Scientist: The target is a bacterial MIP18 family-like domain-containing protein, possibly just one domain of it. What is the site like?

Colleague: It spans helices, a strand and loops, mixing charged and hydrophobic side chains. All structures and outcomes here are computed, with each effect resting on a model's assessment of the interface rather than on measurement.

Scientist: The target sequence is: MPPARPKKEEIEMTTTLITKEQIMDALKPIQDPELSIGIVDLGLIYDAKFDESTKKIIVEMTLTSPGCPVGPQLMAAVHTKAAGIPGVSDAEVKLVWTPKWDPKIMASEEAKDQLGIF

The starting nanobody, numbered sequentially along the chain, is: QVQLVESGGGSVQAGGSLRLSCVASGDISIIKQLGWFRQAPGKEREGVAALGLGSPHTYYADSVKGRFTVSLDNAKNTVYLQMNSLKPEDTALYYCAASRYPLFGMLRPDNYSYWGQGTQVTVSA

Here is the predicted structure of the unmutated complex.
Amino acid sequence: MPPARPKKEEIEMTTTLITKEQIMDALKPIQDPELSIGIVDLGLIYDAKFDESTKKIIVEMTLTSPGCPVGPQLMAAVHTKAAGIPGVSDAEVKLVWTPKWDPKIMASEEAKDQLGIF
Amino acid sequence: QVQLVESGGGSVQAGGSLRLSCVASGDISIIKQLGWFRQAPGKEREGVAALGLGSPHTYYADSVKGRFTVSLDNAKNTVYLQMNSLKPEDTALYYCAASRYPLFGMLRPDNYSYWGQGTQVTVSA
């Protein structure tokens, strides 16, 4: 039984809002291969949002340094996971350098512990 | 699932003080950051103050720096907002919010997934 809605209800199972939490959950398994720490826990994801009009996910992320040799690999993994969320048409992964990544502020307590930061 | 319950709102005259409390319950071990937000009628919800769990760092909107203090009592699972030198422009519905993820932009409402019901603060001229 489909739920009711002013516009003839078939639309409410069409409530396809993809939350920032759902996007972050999808990205959580991706690890920095040099550190073996999740990129979400490292604080490398600066923003993740779903554009309801285009059904596109936009992720802004950074890397641990500008010379990170695995940057393209991480960006491709982020794209694959985000674009693979049901209801998503495509994903865009933007590499940003501002603000500069600071794990003392941006990383989870678990990641800071693994990095030896107090 | 995380539940947040605010309390401590009320009416005060300009220059007065209030302390807001937010008690967290449920699966609180998953929380990575906590924040206070406010929304005045006809305005967008805005960040007021926030902190990351286990971090000494606190974050404040420019409009409240030096007047408001956010703090955490881990033993009581309670985050506080001490509001001093209150102004009429501080009048708003104040919300407590939590996030499971360490996202940059501690004062951005869209970085938070768990929200309380809000507590009203009214500051008379």
């Amino acid at each position: 039984m489909p739920p009711a809605r002013p516009k003839k209800e078939e639309i409410e199972m069409t409530t396809t809002l993809i939350t920032k939490e759902q996007i972050m959950d999808a990205l959580k398994p991706i690890q920095d291969p040099e550190l073996s720490i999740g990129i979400v826990d490292l604080g490398l994801i600066y923003d993740a949002k779903f554009d309801e009009s285009t059904k596109k996910i936009i992720v802004e992320m950074t890397l641990t340094s500008p010379g990170c040799p695995v940057g393209p690999q991480l960006m491709a993994a982020v794209h694959t996971k985000a674009a693979g969320i049901p209801g998503v048409s495509d994903a865009e992964v933007k590499l940003v350098w501002t603000p500069k990544w600071d794990p003392k502020i941006m990383a989870s307590e678990e990641a800071k512990d693994q990095l030896g930061i107090f | 699932q995380v539940q947040l319950v605010e309390s401590g709102g009320g009416s005060v005259q300009a220059g007065g003080s209030l302390r807001l409390s937010c008690v967290a319950s449920g699966d609180i071990s998953i929380i990575k950051q906590l924040g206070w937000f406010r929304q005045a009628p006809g305005k967008e919800r805005e960040g007021v103050a926030a902190l990351g769990l286990g971090s000494p760092h606190t974050y404040y909107a420019d409009s409240v720096k030096g007047r408001f203090t956010v703090s955490l009592d881990n033993a009581k699972n309670t985050v506080y907002l001490q509001m001093n030198s209150l102004k009429p422009e501080d009048t708003a519905l104040y919300y407590c919010a939590a996030s499971r993820y360490p996202l940059f932009g501690m004062l951005r409402p869209d970085n938070y997934s768990y929200w309380g019901q809000g507590t009203q603060v009214t500051v008379s001229a």

Round one changes the binder by S55P/Y101Q. Ser55 in CDR2 grazes target Lys112. Tyr101 in CDR3 packs on target Glu21, Met24 and Val40 and hydrogen-bonds to Asp25. Would binding stay the same?

Colleague: No, it is predicted to fall sharply, with no reliable pose. Glutamine lacks the ring that covers those residues, though proline could also distort CDR2. The starting design remains our reference, the best so far.

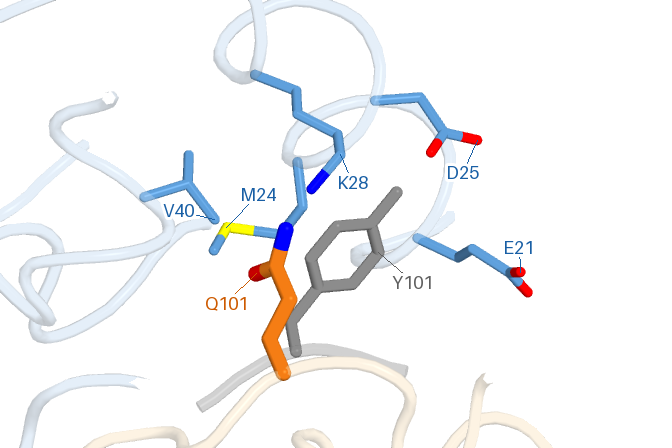
Y101Q laid onto the earlier pose, with the old side chain gray, the new one orange, and target residues including Met24, Asp25 and Val40 blue. Each close-up shows one of several predicted models, with close polar atoms joined by dashes; the description keeps to bonds found in a majority of the models.

Scientist: In L53E/F104A, Leu53 in CDR2 brushes target Glu109, and Phe104 in CDR3 rests on target Tyr46 and Pro99. Does the variant gain or lose affinity?

Colleague: It loses predicted affinity, and its placement becomes uncertain. Alanine is probably too small for that hydrophobic patch, but the changes are not separated here.

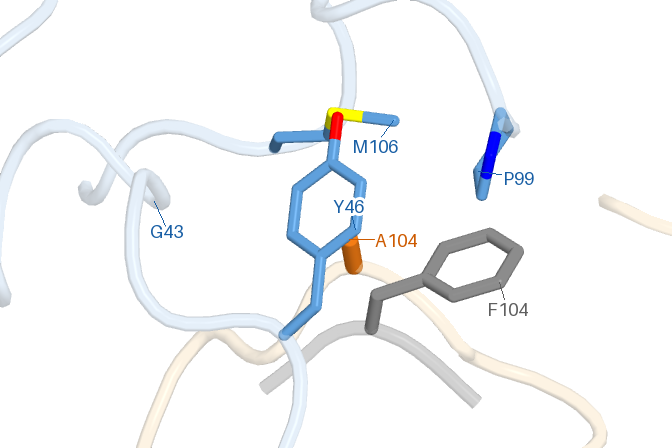
F104A beside target Tyr46, Pro99 and Met106.

Scientist: Ser113 in CDR3 packs against and hydrogen-bonds to target Glu21. Does S113K make a weaker binder?

Colleague: Yes, much weaker in the prediction, with no dependable pose. Lysine complements glutamate's charge, so I infer that serine's small size or hydrogen-bond geometry matters more.

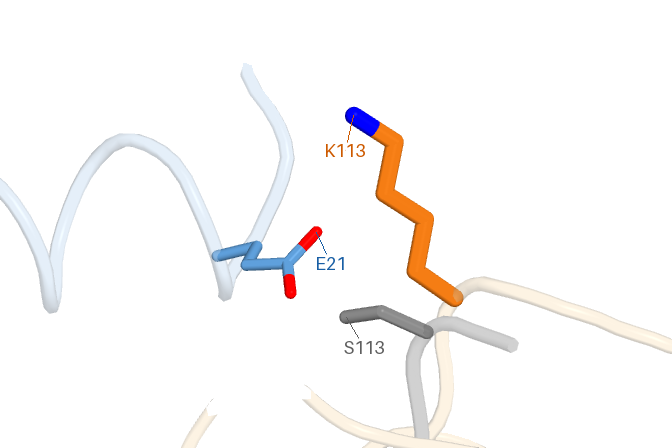
S113K beside target Glu21.

Scientist: Next is Y59F/R100F/S113T. Tyr59 in CDR2 skims target Ile105, Arg100 in CDR3 forms salt bridges with target Glu21 and Asp25, and Ser113 bonds to Glu21. Is affinity expected to increase?

Colleague: No, a large decrease is expected, and the model cannot settle on a pose. Phenylalanine cannot pair with those acids, a plausible cause, though the other changes may contribute.

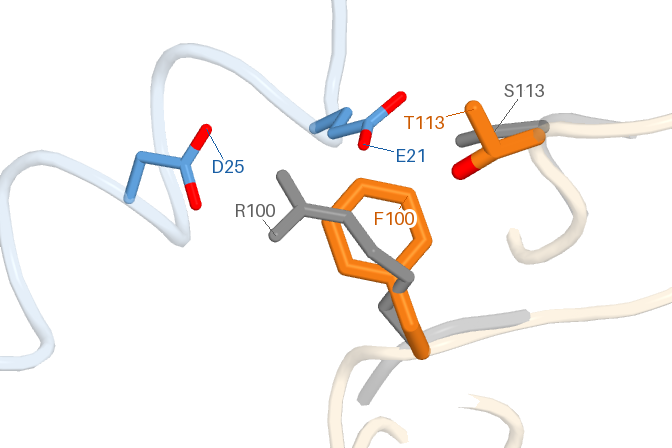
R100F and S113T laid onto the earlier pose near target Glu21 and Asp25.

Scientist: Gly54 in CDR2 lies lightly against target Glu109, and Asn111 in CDR3 hydrogen-bonds to target Lys20. Is G54L/N111T worth synthesizing for tighter binding?

Colleague: No, it is predicted to bind far worse, without a clear pose. Leucine may crowd the target, or threonine may fail to reach Lys20.

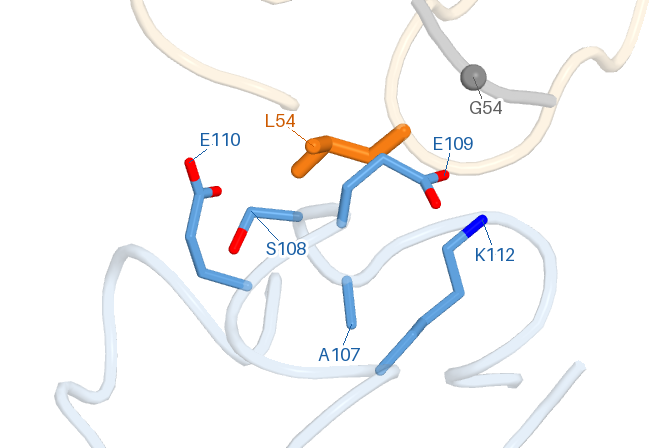
G54L laid onto the earlier pose near target Ala107, Glu109 and Lys112.

Scientist: Y101N alone replaces the tyrosine that covers target Glu21, Met24 and Val40 and bonds to Asp25. Does it hold on as well?

Colleague: No, the modelled hold is weaker and the pose uncertain. This isolates the position: asparagine can hydrogen-bond, but apparently cannot replace the ring's reach and packing.

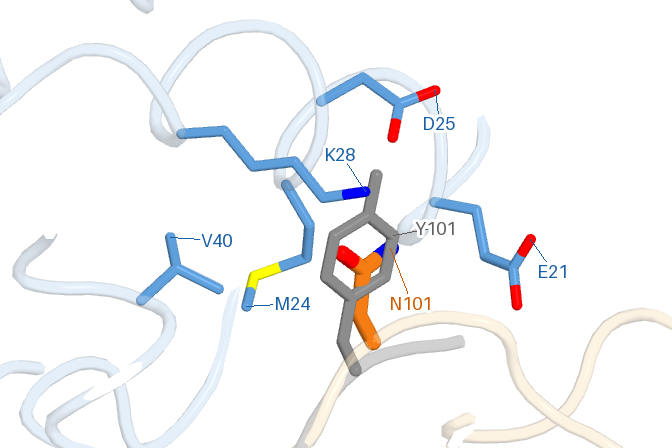
Y101N near target Glu21, Met24, Asp25 and Val40.

Scientist: Ile28 in CDR1 has no stable contact, while Pro102 in CDR3 grazes target Val40, Gly43, Ile45, Met106 and Ser108. With I28V/P102L, would binding remain the same?

Colleague: No, predicted binding increases, and this becomes the reference. Val28 makes no lasting contact, and Leu102 only brushes target Ile105, Met106 and Ala107. The contacts do not explain the gain.

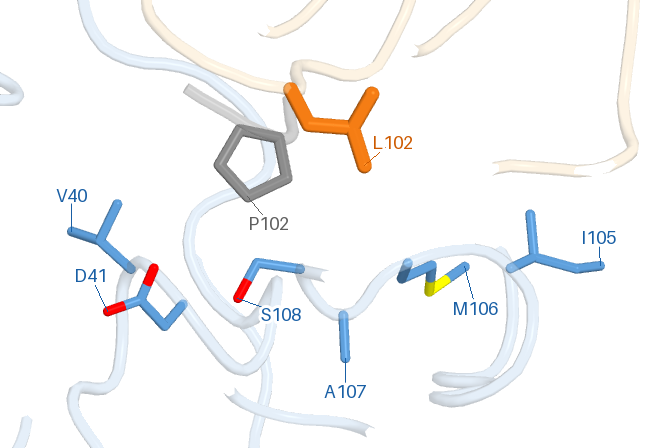
P102L near target Ile105, Met106 and Ala107.

Scientist: Y101H/N111V replaces the tyrosine lying on target Glu21, Met24, Asp25 and Val40, and the asparagine bonded to target Lys20. Does affinity rise or fall?

Colleague: Predicted affinity falls steeply, and no convincing pose emerges. Histidine's ring is smaller, and valine's side chain cannot hydrogen-bond; either could matter.

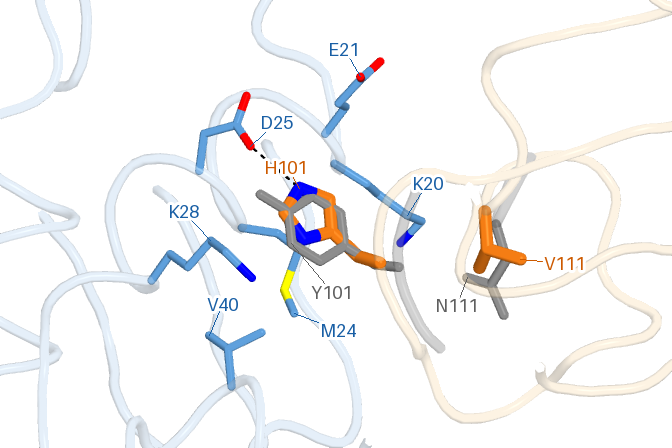
Y101H and N111V near target Lys20, Met24 and Asp25.

Scientist: Gly54 grazes target Glu109 and Lys112, and Phe104 packs on target Tyr46, Pro99 and Met106. Does G54S/F104I weaken binding?

Colleague: No, predicted binding is stronger, so both changes enter the reference. Ser54 hydrogen-bonds to the backbone of target Ala107, packs on Glu109, and bonds to Lys112 through its own backbone. Ile104 keeps the packing and adds a backbone-to-backbone hydrogen bond with target Tyr46. Either could help, and serine may fit where leucine was too bulky.

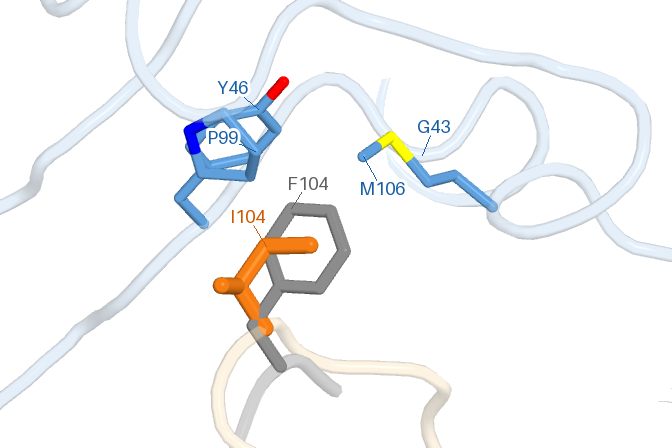
F104I beside target Tyr46, Pro99 and Met106.

Scientist: Consider R108G/D110S/S113L, all in CDR3. Arg108 forms a salt bridge with target Asp47, Asp110 forms one with target Lys20, and each also sits near like charge. Ser113 just touches target Glu21 here. Should affinity increase?

Colleague: No, a large drop is expected. Gly108 loses contact, Ser110 hydrogen-bonds to target Lys20, and Leu113 packs on Glu21. Both salt bridges are gone, but enlarging position 113 is also suspect.

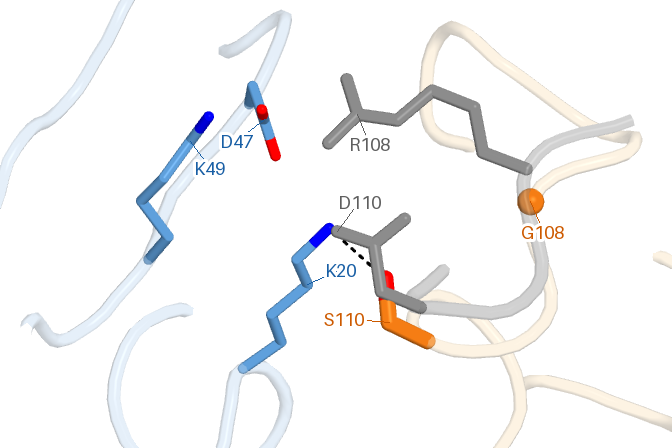
R108G and D110S near target Lys20, Asp47 and Lys49.

Scientist: In Y59F/R100N/Y101N, Tyr59 skims target Ile105, Arg100 pairs with target Glu21 and Asp25, and Tyr101 covers target Met24 and Val40 while bonding to Asp25. Is it worth making?

Colleague: No, it probably binds far worse, and the model finds no trustworthy pose. Y101N already hurt alone, and removing the neighboring positive charge may compound that.

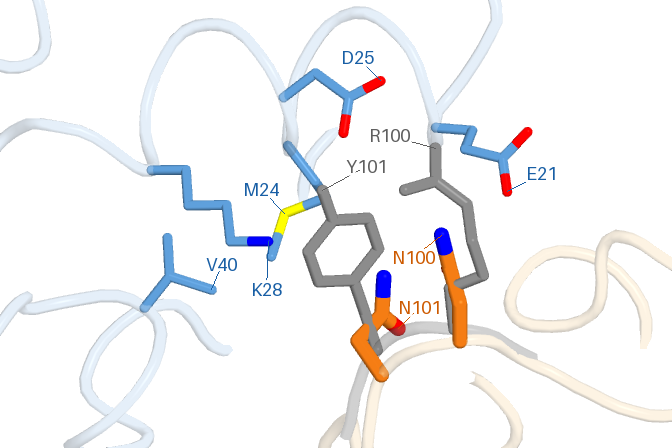
Y101N and R100N laid onto the earlier pose near target Glu21, Met24 and Asp25.

Scientist: Now L102R/R108K/Y114I, within CDR3. Leu102 brushes target Ile45 and Met106 through Ser108, Arg108 pairs with target Asp47 near Lys20 and Lys49, and Tyr114 grazes target Glu21. Does it hold on as well?

Colleague: Yes, and better in the prediction, making it the reference. Arg102 packs on target Ile105 and hydrogen-bonds to its backbone, while Lys108 and Ile114 have no steady partners. Binder Leu103 and Asp110 lose their packing and salt bridge, respectively, with target Lys20. The new bond or reduced repulsion may outweigh the losses.

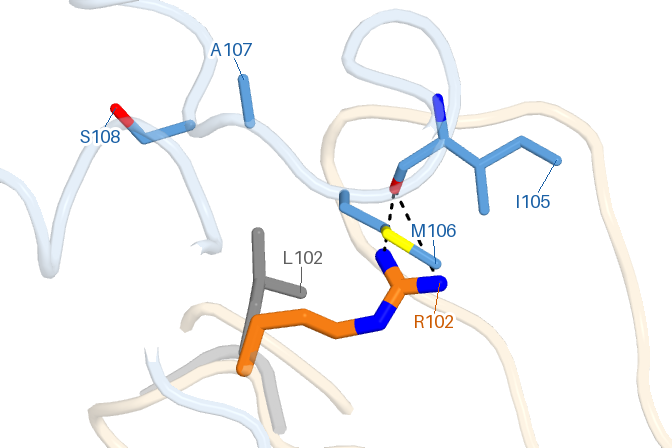
L102R near target Ile105, Met106 and Ala107.

Scientist: Binder Leu53 and Met106, the latter in CDR3, have no stable contacts here, and Ser113 bonds to target Glu21. Would L53T/M106W/S113K leave binding the same?

Colleague: No, predicted binding drops sharply. Thr53 and Trp106 find no partners, and binder Ser54 loses its bond to target Ala107. Lys113 does form a salt bridge with target Glu21, yet it is the likeliest culprit, having hurt alone. A salt bridge need not mean a better interface.

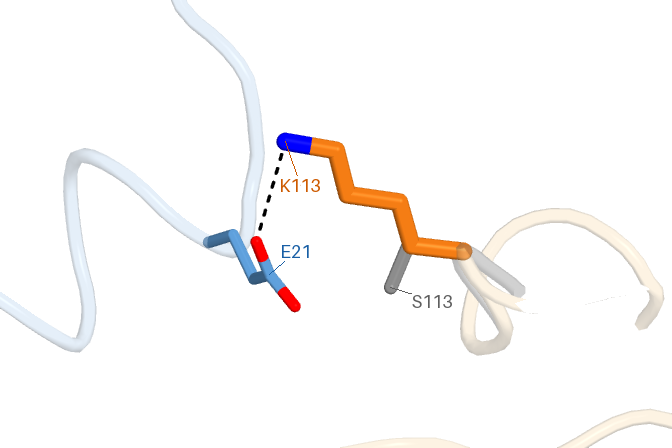
S113K next to target Glu21.

Scientist: In L103D/I104L/S113V, Leu103 in CDR3 packs on target Met24, Ile104 bonds to target Tyr46 and packs on it and Pro99, and Ser113 bonds to target Glu21. Is affinity gained or lost?

Colleague: Much is lost in the prediction, along with any reliable pose. Aspartate suits a methionine surface poorly and valine lacks serine's hydroxyl, so Leu104 cannot be judged separately.

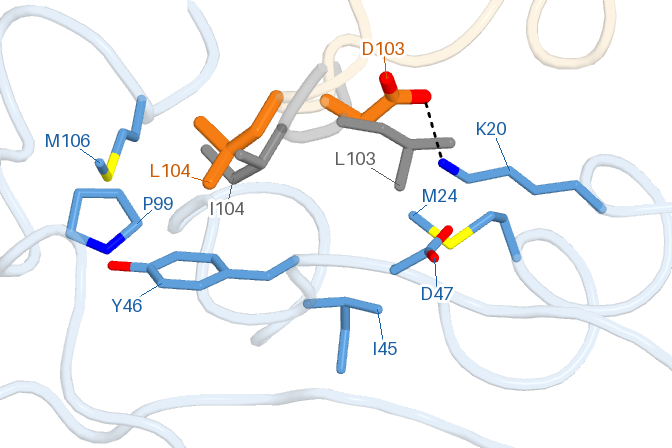
I104L and L103D near target Met24, Tyr46 and Pro99.

Scientist: Lys32 in CDR1 and Gly52 in CDR2 lack steady contacts in this reference, while Arg102 bonds to the backbone of target Ile105. Does K32R/G52I/R102L make a weaker binder?

Colleague: No, a stronger one by prediction, and it becomes the reference. Arg32 hydrogen-bonds to the backbone of target Met106 and packs on Ser108. Ile52 grazes target Ile105, Leu102 brushes Ile45, Ile105 and Met106, and binder Ser55 stops packing on Ile105. Arg32 may take over Arg102's role of bonding to that stretch of backbone.

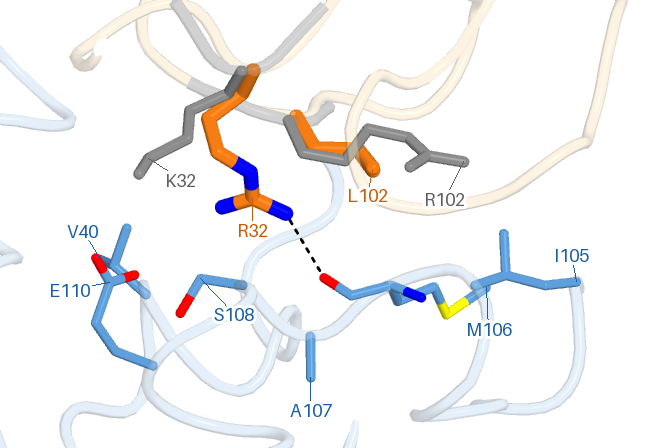
R102L and K32R near target Ile105, Met106 and Ser108.

Scientist: Leu103 now packs on target Lys20 and Met24. Is L103F expected to increase affinity?

Colleague: Yes, an increase is expected, and the reference takes the change. Phe103 keeps both partners, and binder Leu102 now packs on target Met106. The broader ring probably covers the methionine and the lysine's hydrocarbon stem more fully.

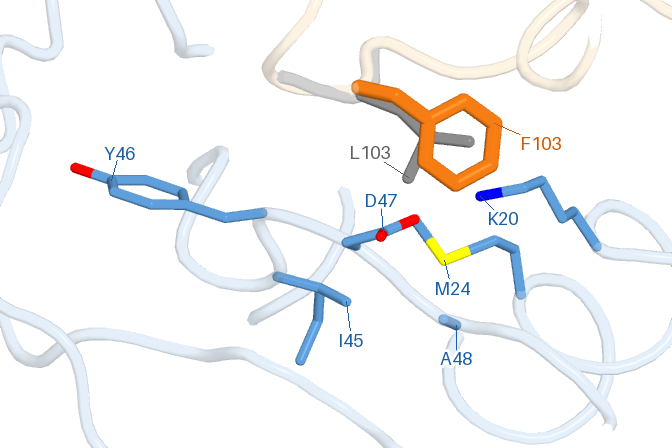
L103F near target Lys20, Met24 and Tyr46.

Scientist: Leu53 lightly touches target Glu109. Is L53E alone worth synthesizing?

Colleague: Probably not; predicted binding is about unchanged, so the reference stays. Glu53 has no steady contact. That points to F104A for the loss in round two, although the background differs.

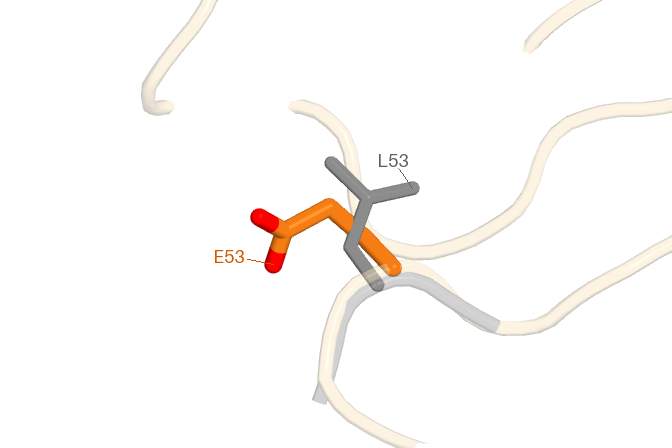
L53E, with no target residue close enough to be drawn.

Scientist: Binder Ser99, Met106 and Lys108, all in CDR3, have no stable contacts. Does S99G/M106W/K108R hold on as well?

Colleague: Yes, about as well in the model, and it is not carried forward. Gly99 grazes target Glu21, Trp106 stays unpartnered, and Arg108 pairs with target Asp47 but approaches Lys20. Binder Asp110 regains its salt bridge to Lys20, Phe103 packs on Asp47, and Arg100 adds a backbone bond to Glu21. Repulsion may offset these extra contacts.

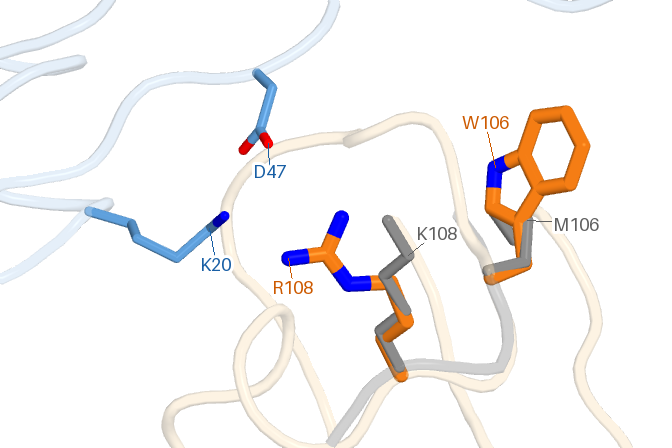
K108R and M106W near target Lys20 and Asp47.

Scientist: Which design is best overall?

Colleague: The reference from round sixteen, carrying I28V/K32R/G52I/G54S/P102L/L103F/F104I/R108K/Y114I. It is predicted to bind far better than the start, with a confidently modelled interface. Its sequence is: QVQLVESGGGSVQAGGSLRLSCVASGDVSIIRQLGWFRQAPGKEREGVAALILSSPHTYYADSVKGRFTVSLDNAKNTVYLQMNSLKPEDTALYYCAASRYLFIGMLKPDNYSIWGQGTQVTVSA

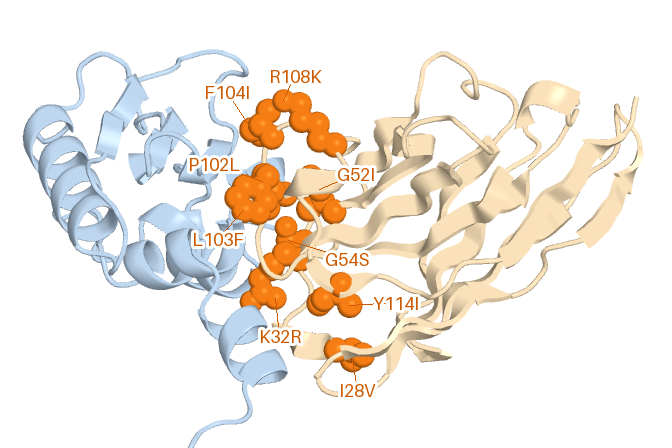
The whole final complex, with the target pale blue, the binder pale orange, and side chains that differ from the start as orange spheres.

Scientist: What does this target want from a binder?

Colleague: The predictions favor a CDR3 that combines polar anchors with hydrophobic cover. Binder Arg100 supplies positive charge to target Glu21 and Asp25, Tyr101 lays a ring over Met24 and Val40 while bonding to Asp25, and small Ser113 and Asn111 hydrogen-bond to Glu21 and Lys20, respectively. Binder position 103 favors phenylalanine against target Lys20 and Met24, and 104 a sizable hydrophobic residue against Tyr46 and Pro99. Position 102 accommodates leucine or arginine. In CDR2, Ser54 bonds to target Ala107 and Lys112, and His57 packs on Ile105.

The predictions argue against shrinking binder Tyr101 or enlarging Ser113. Less certainly, since those changes came in groups, they disfavor replacing Arg100 or Asn111, and placing bulk at 54, an acid at 103 or alanine at 104. Extra salt bridges alone do not promise tighter predicted binding.